Engineer: The target is the bacterial PRTRC system protein B: MSMPALLSHFGINTARYVTADGEIVFDGSTSGSVTQIADHSFHGGEDESDDGFEGSSAWWDDEVELNRNIEAMEKAFPRFVYVPADDGHGPCWLGEINTGRGRFRIGIFTRRDQGLPRVIPATRQLGIPAGRGWSQPPHLYLSGNLCVADKADWDPAEHTAATVTAWAAHWLAAYTEWRVTRKWPVEGVRSIVA

The starting minibinder is: RRRRSDEDEELLRDLRREIRRRRRGKDKDKEEREIIEVLEILADFLETVLSNGRDDVYKMLLKAARRLLRRARRDDDDDDDERRR

Folding the sequences together gives this model.
């Protein structure tokens, strides 16, 4: 049992929130709009899967579902820009996350199979120099995309692109801590805000 | 493979050159400014995915970049033609 789960069992608020800029906070401040970060675990392991969809219509042809995602992003991350789907990709959002310790341009790319959206960093390199080589952070797919959650954490009926953007902000906060300490935070980004 | 990088790098340089030209251009309406912002973000992403050897993602986003370039050029064609003469 993790410490957050134990504290929640006894009614202690362990919720994490993210600002529109992507900074992680714990008090749910009302001075600006904040979004609660849904439960998730940073993933490590197998590489990111290919899109498995073969149907004739895509989920984004349902305007109710598409607008649910667009409205969630406009509310939570209004500075992210929406790029409509085309033959090569699903609806996606591009923007910048400021963790307070670094600025990171990312894209949130939804999938035709409604699997966990891809989080593609636009920064040229994630990691640190290591001698003549390069040391990548944990929880990074071989593709260079961020492993922001387990597939089991993602539920397309409950979650939106804003859910994944919040998970990405959490990942990036952990990453900026890792750059300093060389140790990935086991429970994620709560320690960064403290 | 990595041979894509010469042609792909040239496309990215052309895209960034076009973005710089449009940022310096005459007064822009709100839609044009938004297109320029999307183009900048897209160019950064294309550079990242190209650097990571993600040809699949690169090809996917290239189409969107070309479409936005055409839209931006259409919105600004009269001014560009005047300056080029």
């Amino acid at each position: 049992m993790s410490m957050p789960a134990l504290l929640s069992h006894f009614g202690i608020n362990t919720a994490r929130y993210v600002t529109a800029d992507g900074e992680i906070v714990f008090d749910g401040s009302t001075s600006g709009s904040v979004t609660q970060i849904a439960d998730h675990s940073f993933h490590g392991g197998e590489d990111e899967s290919d899109d498995g969809f073969e149907g004739s219509s895509a989920w984004w042809d349902d305007e109710v579902e598409l607008n649910r995602n667009i409205e969630a992003m406009e509310k939570a991350f209004p500075r992210f820009v929406y790029v409509p789907a085309d033959d090569g990709h699903g609806p996606c959002w591009l923007g910048e996350i400021n963790t307070g310790r670094g600025r990171f341009r990312i894209g949130i790319f939804t999938r035709r199979d409604q699997g966990l959206p891809r989080v593609i960093p636009a920064t040229r390199q994630l990691g640190i120099p290591a001698g003549r080589g390069w040391s990548q952070p944990p929880h990074l797919y071989l593709s260079g995309n961020l492993c922001v959650a387990d597939k089991a954490d993602w539920d397309p009926a409950e979650h939106t692109a804003a859910t994944v953007t919040a998970w990405a902000a959490h990942w990036l906060a952990a990453y900026t801590e890792w750059r300093v300490t060389r140790k990935w935070p086991v429970e994620g980004v709560r320690s960064i805000v403290a | 493979r990595r041979r894509r990088s010469d042609e792909d790098e040239e496309l990215l340089r052309d895209l960034r050159r076009e973005i710089r030209r449009r940022r310096r251009g005459k007064d822009k309406d709100k839609e044009e400014r938004e297109i320029i912002e999307v183009l900048e973000i897209l160019a950064d992403f294309l550079e990242t995915v190209l650097s990571n050897g993600r040809d699949d993602v690169y090809k996917m986003l290239l189409k969107a970049a070309r479409r936005l370039l055409r839209r931006a050029r259409r919105d600004d064609d009269d001014d560009d033609d005047e300056r080029r003469r």

All structures and outcomes here are computed from modelled interfaces rather than measured.

The first trial is M60W. The binder's M60, in helix 3, rests against target G88, H89 and F109. Does the edit help or hurt?

Analyst: It is predicted to hurt. The variant has no reliable placement on the target, perhaps because tryptophan's rigid double ring is too bulky beside this loop.

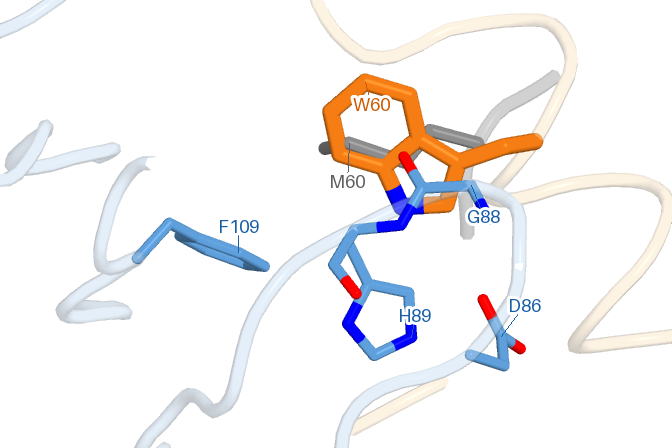
M60W is overlaid on the earlier pose near target D86, G88, H89 and F109, with the old side chain gray, the new one orange and target residues blue. In every panel, a dashed line is a polar contact in that particular model; the text follows the consensus of the predictions, so the two can differ.

Engineer: Next is L42N/V49I, in helix 2. L42 grazes target L94, and V49 has no lasting contact. How does this variant compare with the baseline?

Analyst: It is predicted to bind far more weakly, with no dependable pose. Polar asparagine may suit the greasy surface at target L94 poorly, though the edits can't be separated.

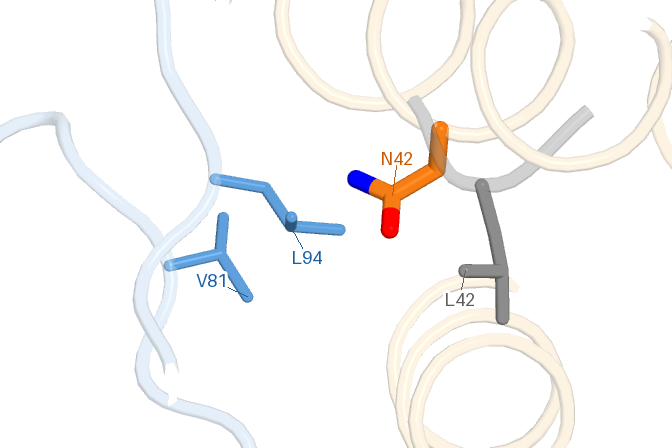
L42N is shown with target V81 and L94.

Engineer: How would L42F, replacing that same lightly touching leucine, change engagement?

Analyst: It strengthens predicted engagement and becomes the baseline. F42 lies against target V83 and L94, probably filling hydrophobic space that leucine left open. Binder E40 gains a salt bridge to target R105, and binder F45 reaches target F109 and I120, while binder M60 leaves F109.

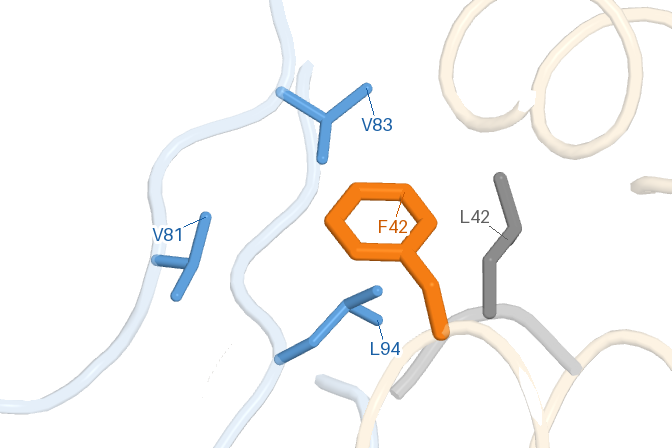
L42F is shown with target V81, V83 and L94.

Engineer: A64, in helix 3, only brushes target V83. Does A64W undermine what the baseline does well?

Analyst: Yes, predicted binding weakens. W64 meets target V83 and P84 and hydrogen bonds to the P84 backbone, but binder M60 trades target V83 for F109. The ring may be displacing its neighbour, so added contacts need not mean a better fit.

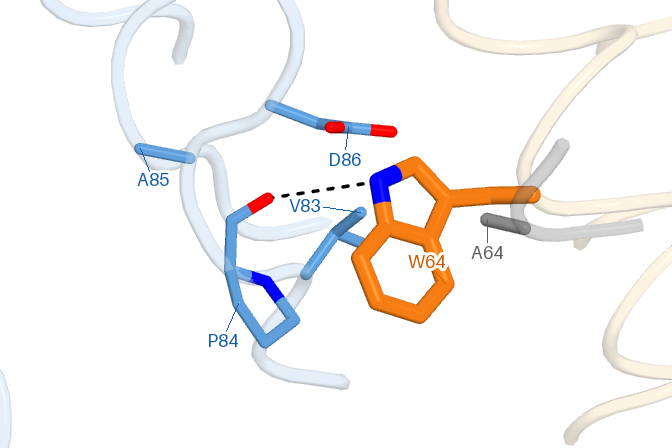
A64W is shown with target V83, P84, A85 and D86.

Engineer: D44, in helix 2, lies against target R105 and forms a salt bridge with it. Could D44Y give a tighter hold?

Analyst: No, the predicted hold is looser. Y44 touches target R105 and A122, but neutral tyrosine cannot keep the salt bridge, which was probably worth more.

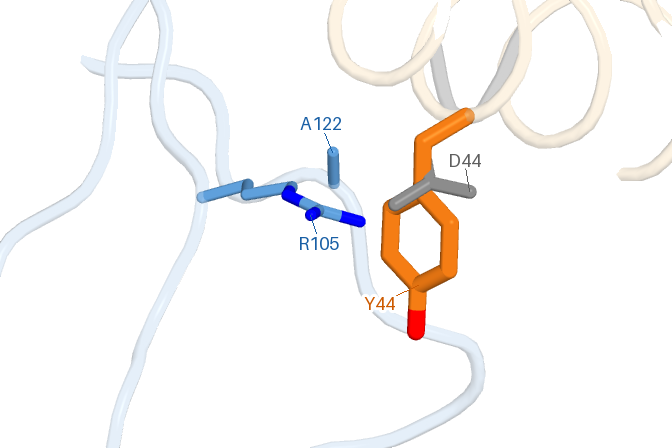
D44Y is shown with target R105 and A122.

Engineer: Now F45L/D56E. F45, in helix 2, contacts target L94, R105, I106, G107, F109, I120 and A122. D56, in helix 3, makes a backbone hydrogen bond with target H89. Help or hurt?

Analyst: It hurts badly in the prediction, leaving no trustworthy pose. Losing so well-surrounded a ring is the likelier cause, though this pair alone can't establish that.

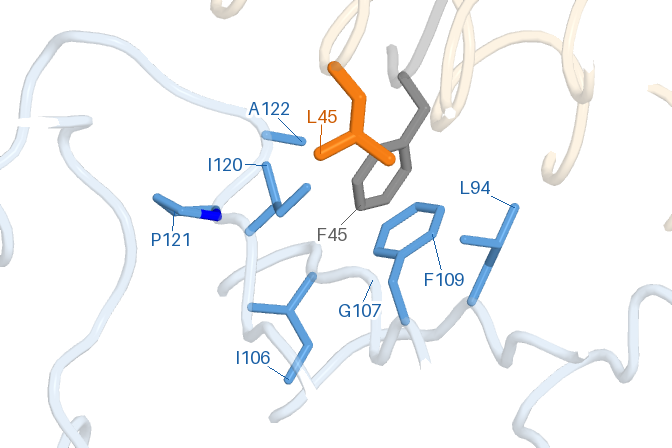
F45L is shown with target L94, I106, G107, F109, I120 and A122.

Engineer: In the baseline, M60 sits against target V83, H89, P91 and C92. How does M60E compare?

Analyst: It is expected to bind far more weakly, and finds no convincing position. Glutamate probably pays heavily for burying its charge among mostly nonpolar neighbours.

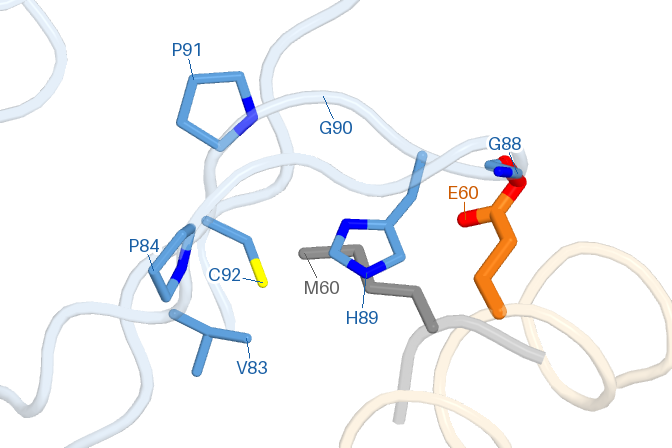
M60E is shown with target V83, P84, H89, P91 and C92.

Engineer: E40, in helix 2, forms a salt bridge with target R105, and F45 covers the strands around target G107. How would E40Q/F45I change engagement?

Analyst: It weakens predicted engagement, and the binder shifts. Q40 only skims target R105, and I45 keeps just target I106 and A122. Binder D56 swaps its bond with target H89 for a salt bridge to R118, and binder M60 loses target V83. Both the missing charge and the smaller side chain could contribute.

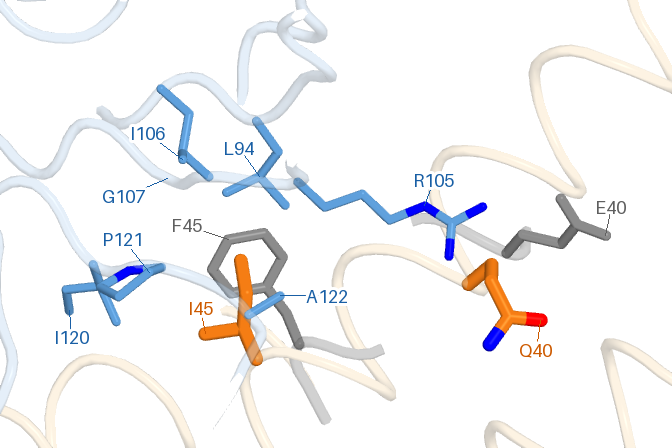
E40Q/F45I is shown with target L94, R105, I106, G107, I120 and A122.

Engineer: F45S/T48Y replaces that same ring along with T48, which touches target A122 from helix 2. Does it undermine the baseline?

Analyst: Yes, severely, by prediction, and no credible pose emerges. Small, polar serine would leave the hydrophobic patch uncovered. Tyrosine's own effect is unknown.

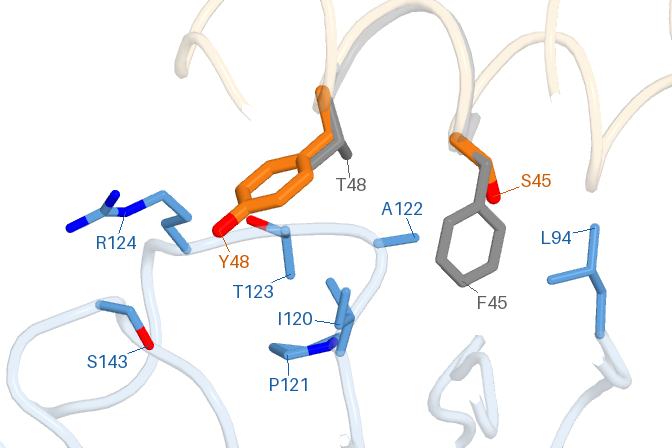
F45S/T48Y is overlaid on the earlier pose near target L94, I120, A122 and R124.

Engineer: Could F45L alone, changing only the residue that spans target L94 to A122, give a tighter hold?

Analyst: No, the modelled hold is far looser, without a reliable pose. This edit is therefore damaging even without D56E. Hydrophobicity seems insufficient here: target G107 has no side chain, which may leave a flat floor suited to a broad ring.

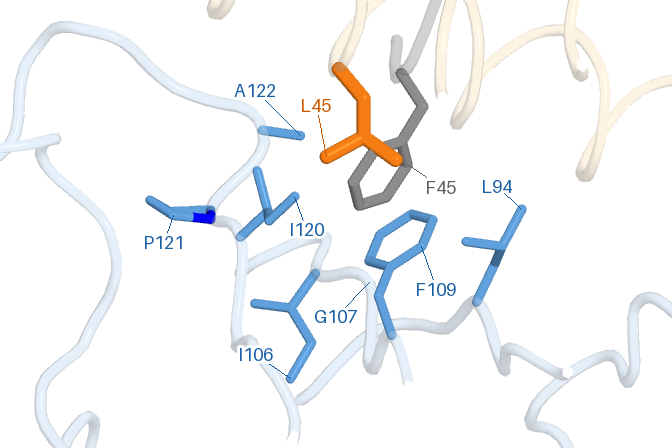
F45L is shown with target L94, I106, G107, F109, I120 and A122.

Engineer: Back to A64 and its slight contact with target V83. Does A64G help or hurt?

Analyst: It is predicted to hurt greatly. G64 makes no consistent contact, and binder K63 loses its salt bridge to target D87. Glycine's flexibility may loosen helix 3, which could explain so large a cost for one methyl group.

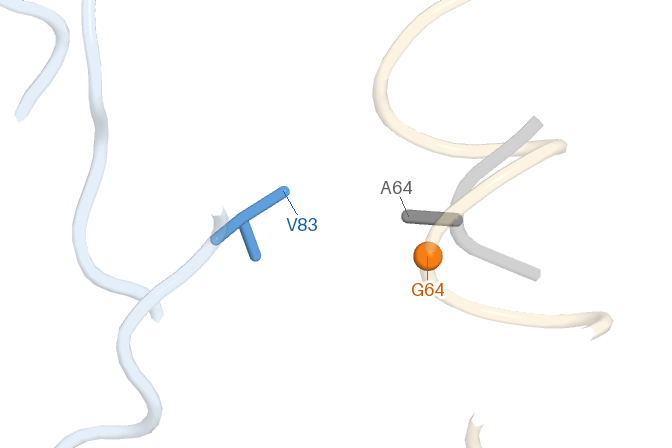
A64G is shown with target V83.

Engineer: D56 has that backbone hydrogen bond with target H89. How does D56A bind compared with the baseline?

Analyst: More weakly, according to the prediction. A56 hardly reaches target H89 and the bond is gone, suggesting that aspartate helps hold the binder against this loop.

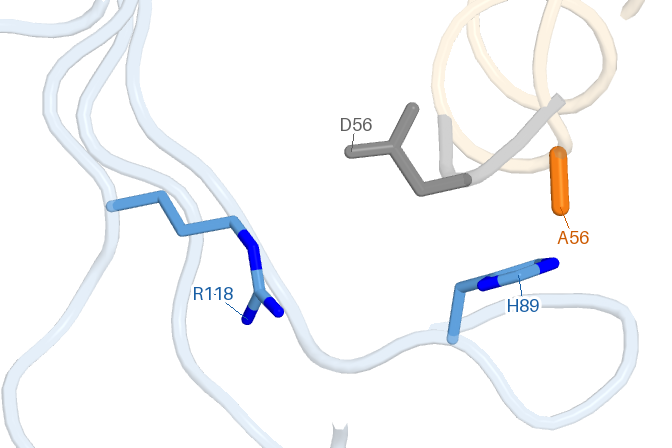
D56A is shown with target H89 and R118.

Engineer: V57, in helix 3, touches target F109 and I120, while M60 touches target V83, H89, P91 and C92. How would V57D/M60F change engagement?

Analyst: It greatly strengthens predicted engagement, making this the baseline. D57 still touches target F109, hydrogen bonds to H89 and forms a salt bridge with R118. F60 nestles among target V83, P84, A85, D86, H89 and C92. Meanwhile, binder F45 loses target F109, binder D56 loses its hydrogen bond, and binder R54 approaches target R118 despite their like charges.

The aspartate probably benefits from polar partners, and phenylalanine may fit the loop where tryptophan seemed too large. Neither edit can be credited separately.

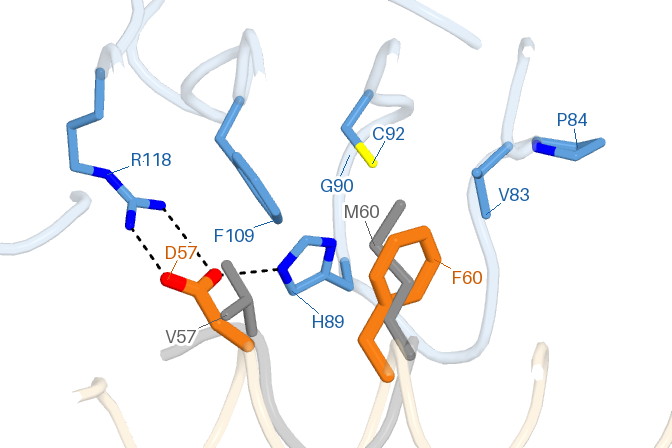
V57D/M60F is shown with target V83, P84, H89, C92, F109 and R118.

Engineer: A64 still just grazes target V83. Does A64W undermine this baseline?

Analyst: No, it roughly keeps pace in the prediction, and the baseline stays. W64 again meets target V83 and P84 and bonds to the P84 backbone, while binder L61 loses target F109. Gains and losses may cancel. Its earlier cost apparently depended on its neighbours.

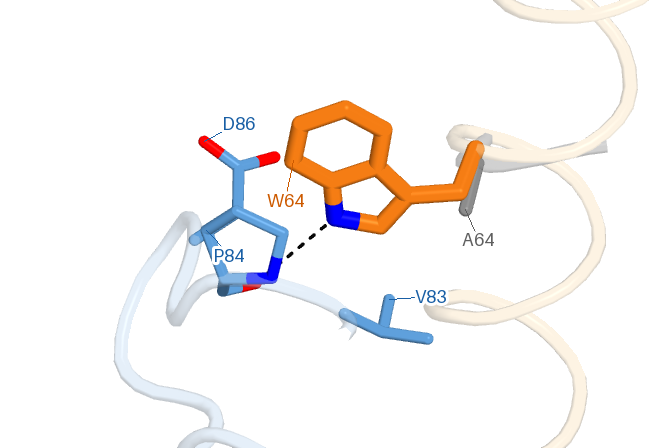
A64W is shown with target V83, P84 and D86.

Engineer: F60 lines the target loop around A85 and H89, and the adjacent L61 touches target F109. Could F60M/L61Y tighten the hold?

Analyst: No, the computed hold is much looser, with no dependable placement. Methionine gives up the ring's fit, and tyrosine may crowd the interface. Earlier designs docked with M60, so that reversal alone may not explain it.

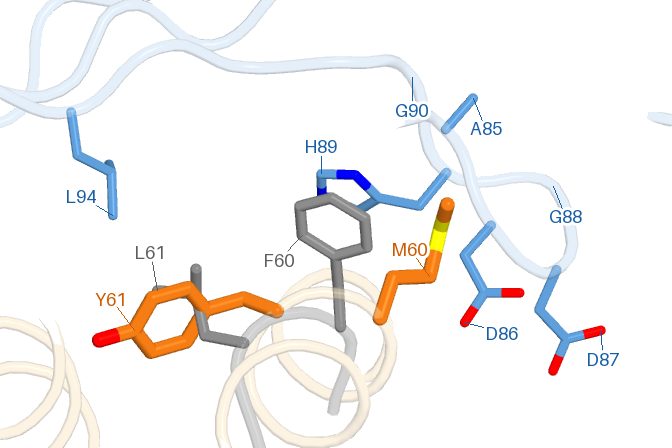
F60M/L61Y is overlaid on the earlier pose near target A85, D86, H89 and L94.

Engineer: N52, in helix 2, has no regular target partner. Does N52F help or hurt?

Analyst: Neither, in the prediction, so the baseline stands. F52 leans on target R124, but this peripheral contact may be too exposed to add much.

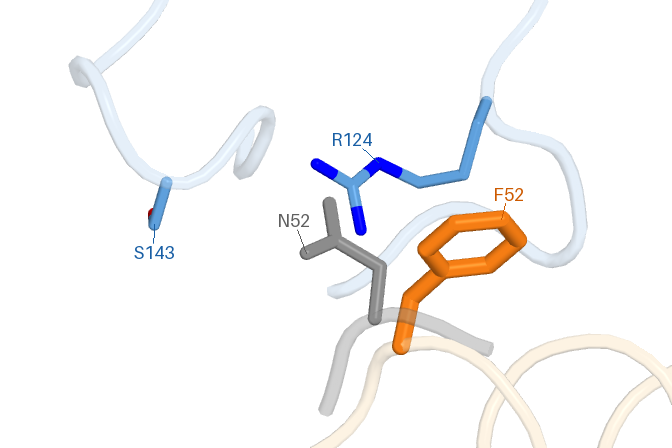
N52F is shown with target R124 and S143.

Engineer: How does L61M, replacing the leucine against target F109, compare with the baseline?

Analyst: It is predicted to bind more tightly and is carried forward. M61 contacts target L94 instead. Binder F42 gains target V81 and binder F45 regains target F109, though binder T48 loses a hydrogen bond to the target's A122 backbone. Flexible, unbranched methionine may let the neighbouring rings settle better.

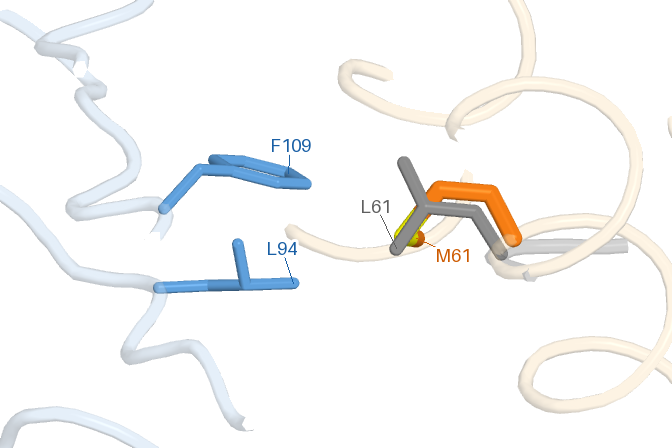
L61M is shown with target L94 and F109.

Engineer: F45 again spans the patch that includes target L94, G107, F109 and I120, and D56 rests against target H89. How would F45Q/D56I change engagement?

Analyst: It sharply weakens predicted engagement, and no credible pose remains. Polar glutamine is probably a poor substitute for the ring, consistent with the other replacements there, but D56I may share the blame.

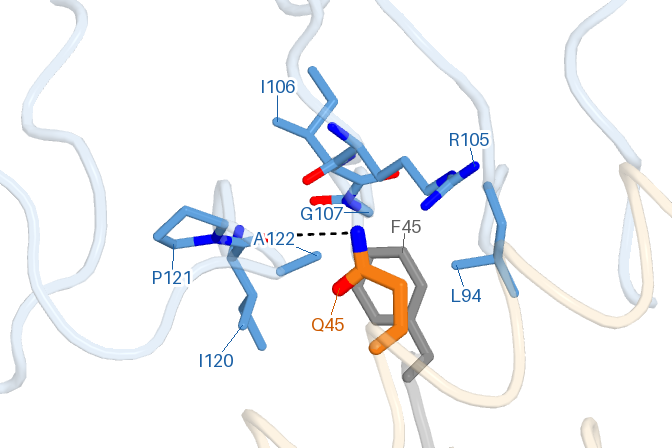
F45Q is shown with target L94, R105, I106, G107, I120 and A122.

Engineer: Which design is best overall?

Analyst: The one carrying L42F/V57D/M60F/L61M, with a confidently modelled interface and far better predicted binding than the start: RRRRSDEDEELLRDLRREIRRRRRGKDKDKEEREIIEVLEIFADFLETVLSNGRDDDYKFMLKAARRLLRRARRDDDDDDDERRR

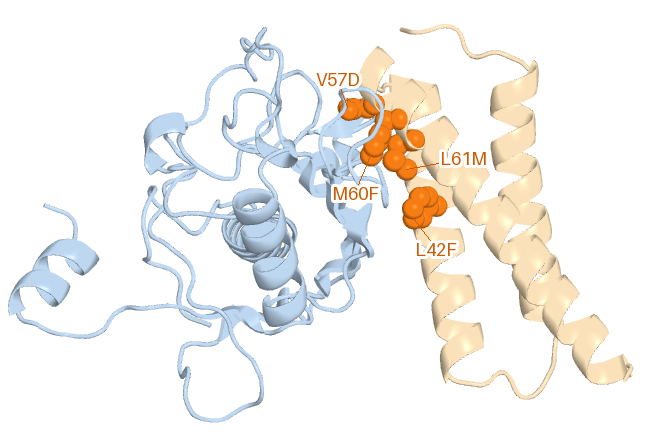
The final complex shows the target in pale blue and the binder in pale orange, with side chains that differ from the start as orange spheres.

Engineer: What does this target want from a binder?

Analyst: The predictions favor a hydrophobic centre over the target's strands. Binder F45 covers the patch around target G107, and every variant replacing it fared worse. Binder F42 covers target V81, V83 and L94, with flexible M61 also on L94. Binder F60 fits the loop around target H89, and was favored together with D57.

Around that centre, the predictions favor acidic binder residues: E40 and D44 facing target R105, D57 facing target R118 and H89, and D56 beside H89. Binder K63 and R67 pair with target D86, though neither was edited.

On the binder, they argue against smaller or polar side chains at 45, tryptophan or glutamate at 60, glycine at 64, and giving up the aspartates at 44 or 56. Extra aromatic bulk at 52 or 64 brings new contacts but no predicted gain.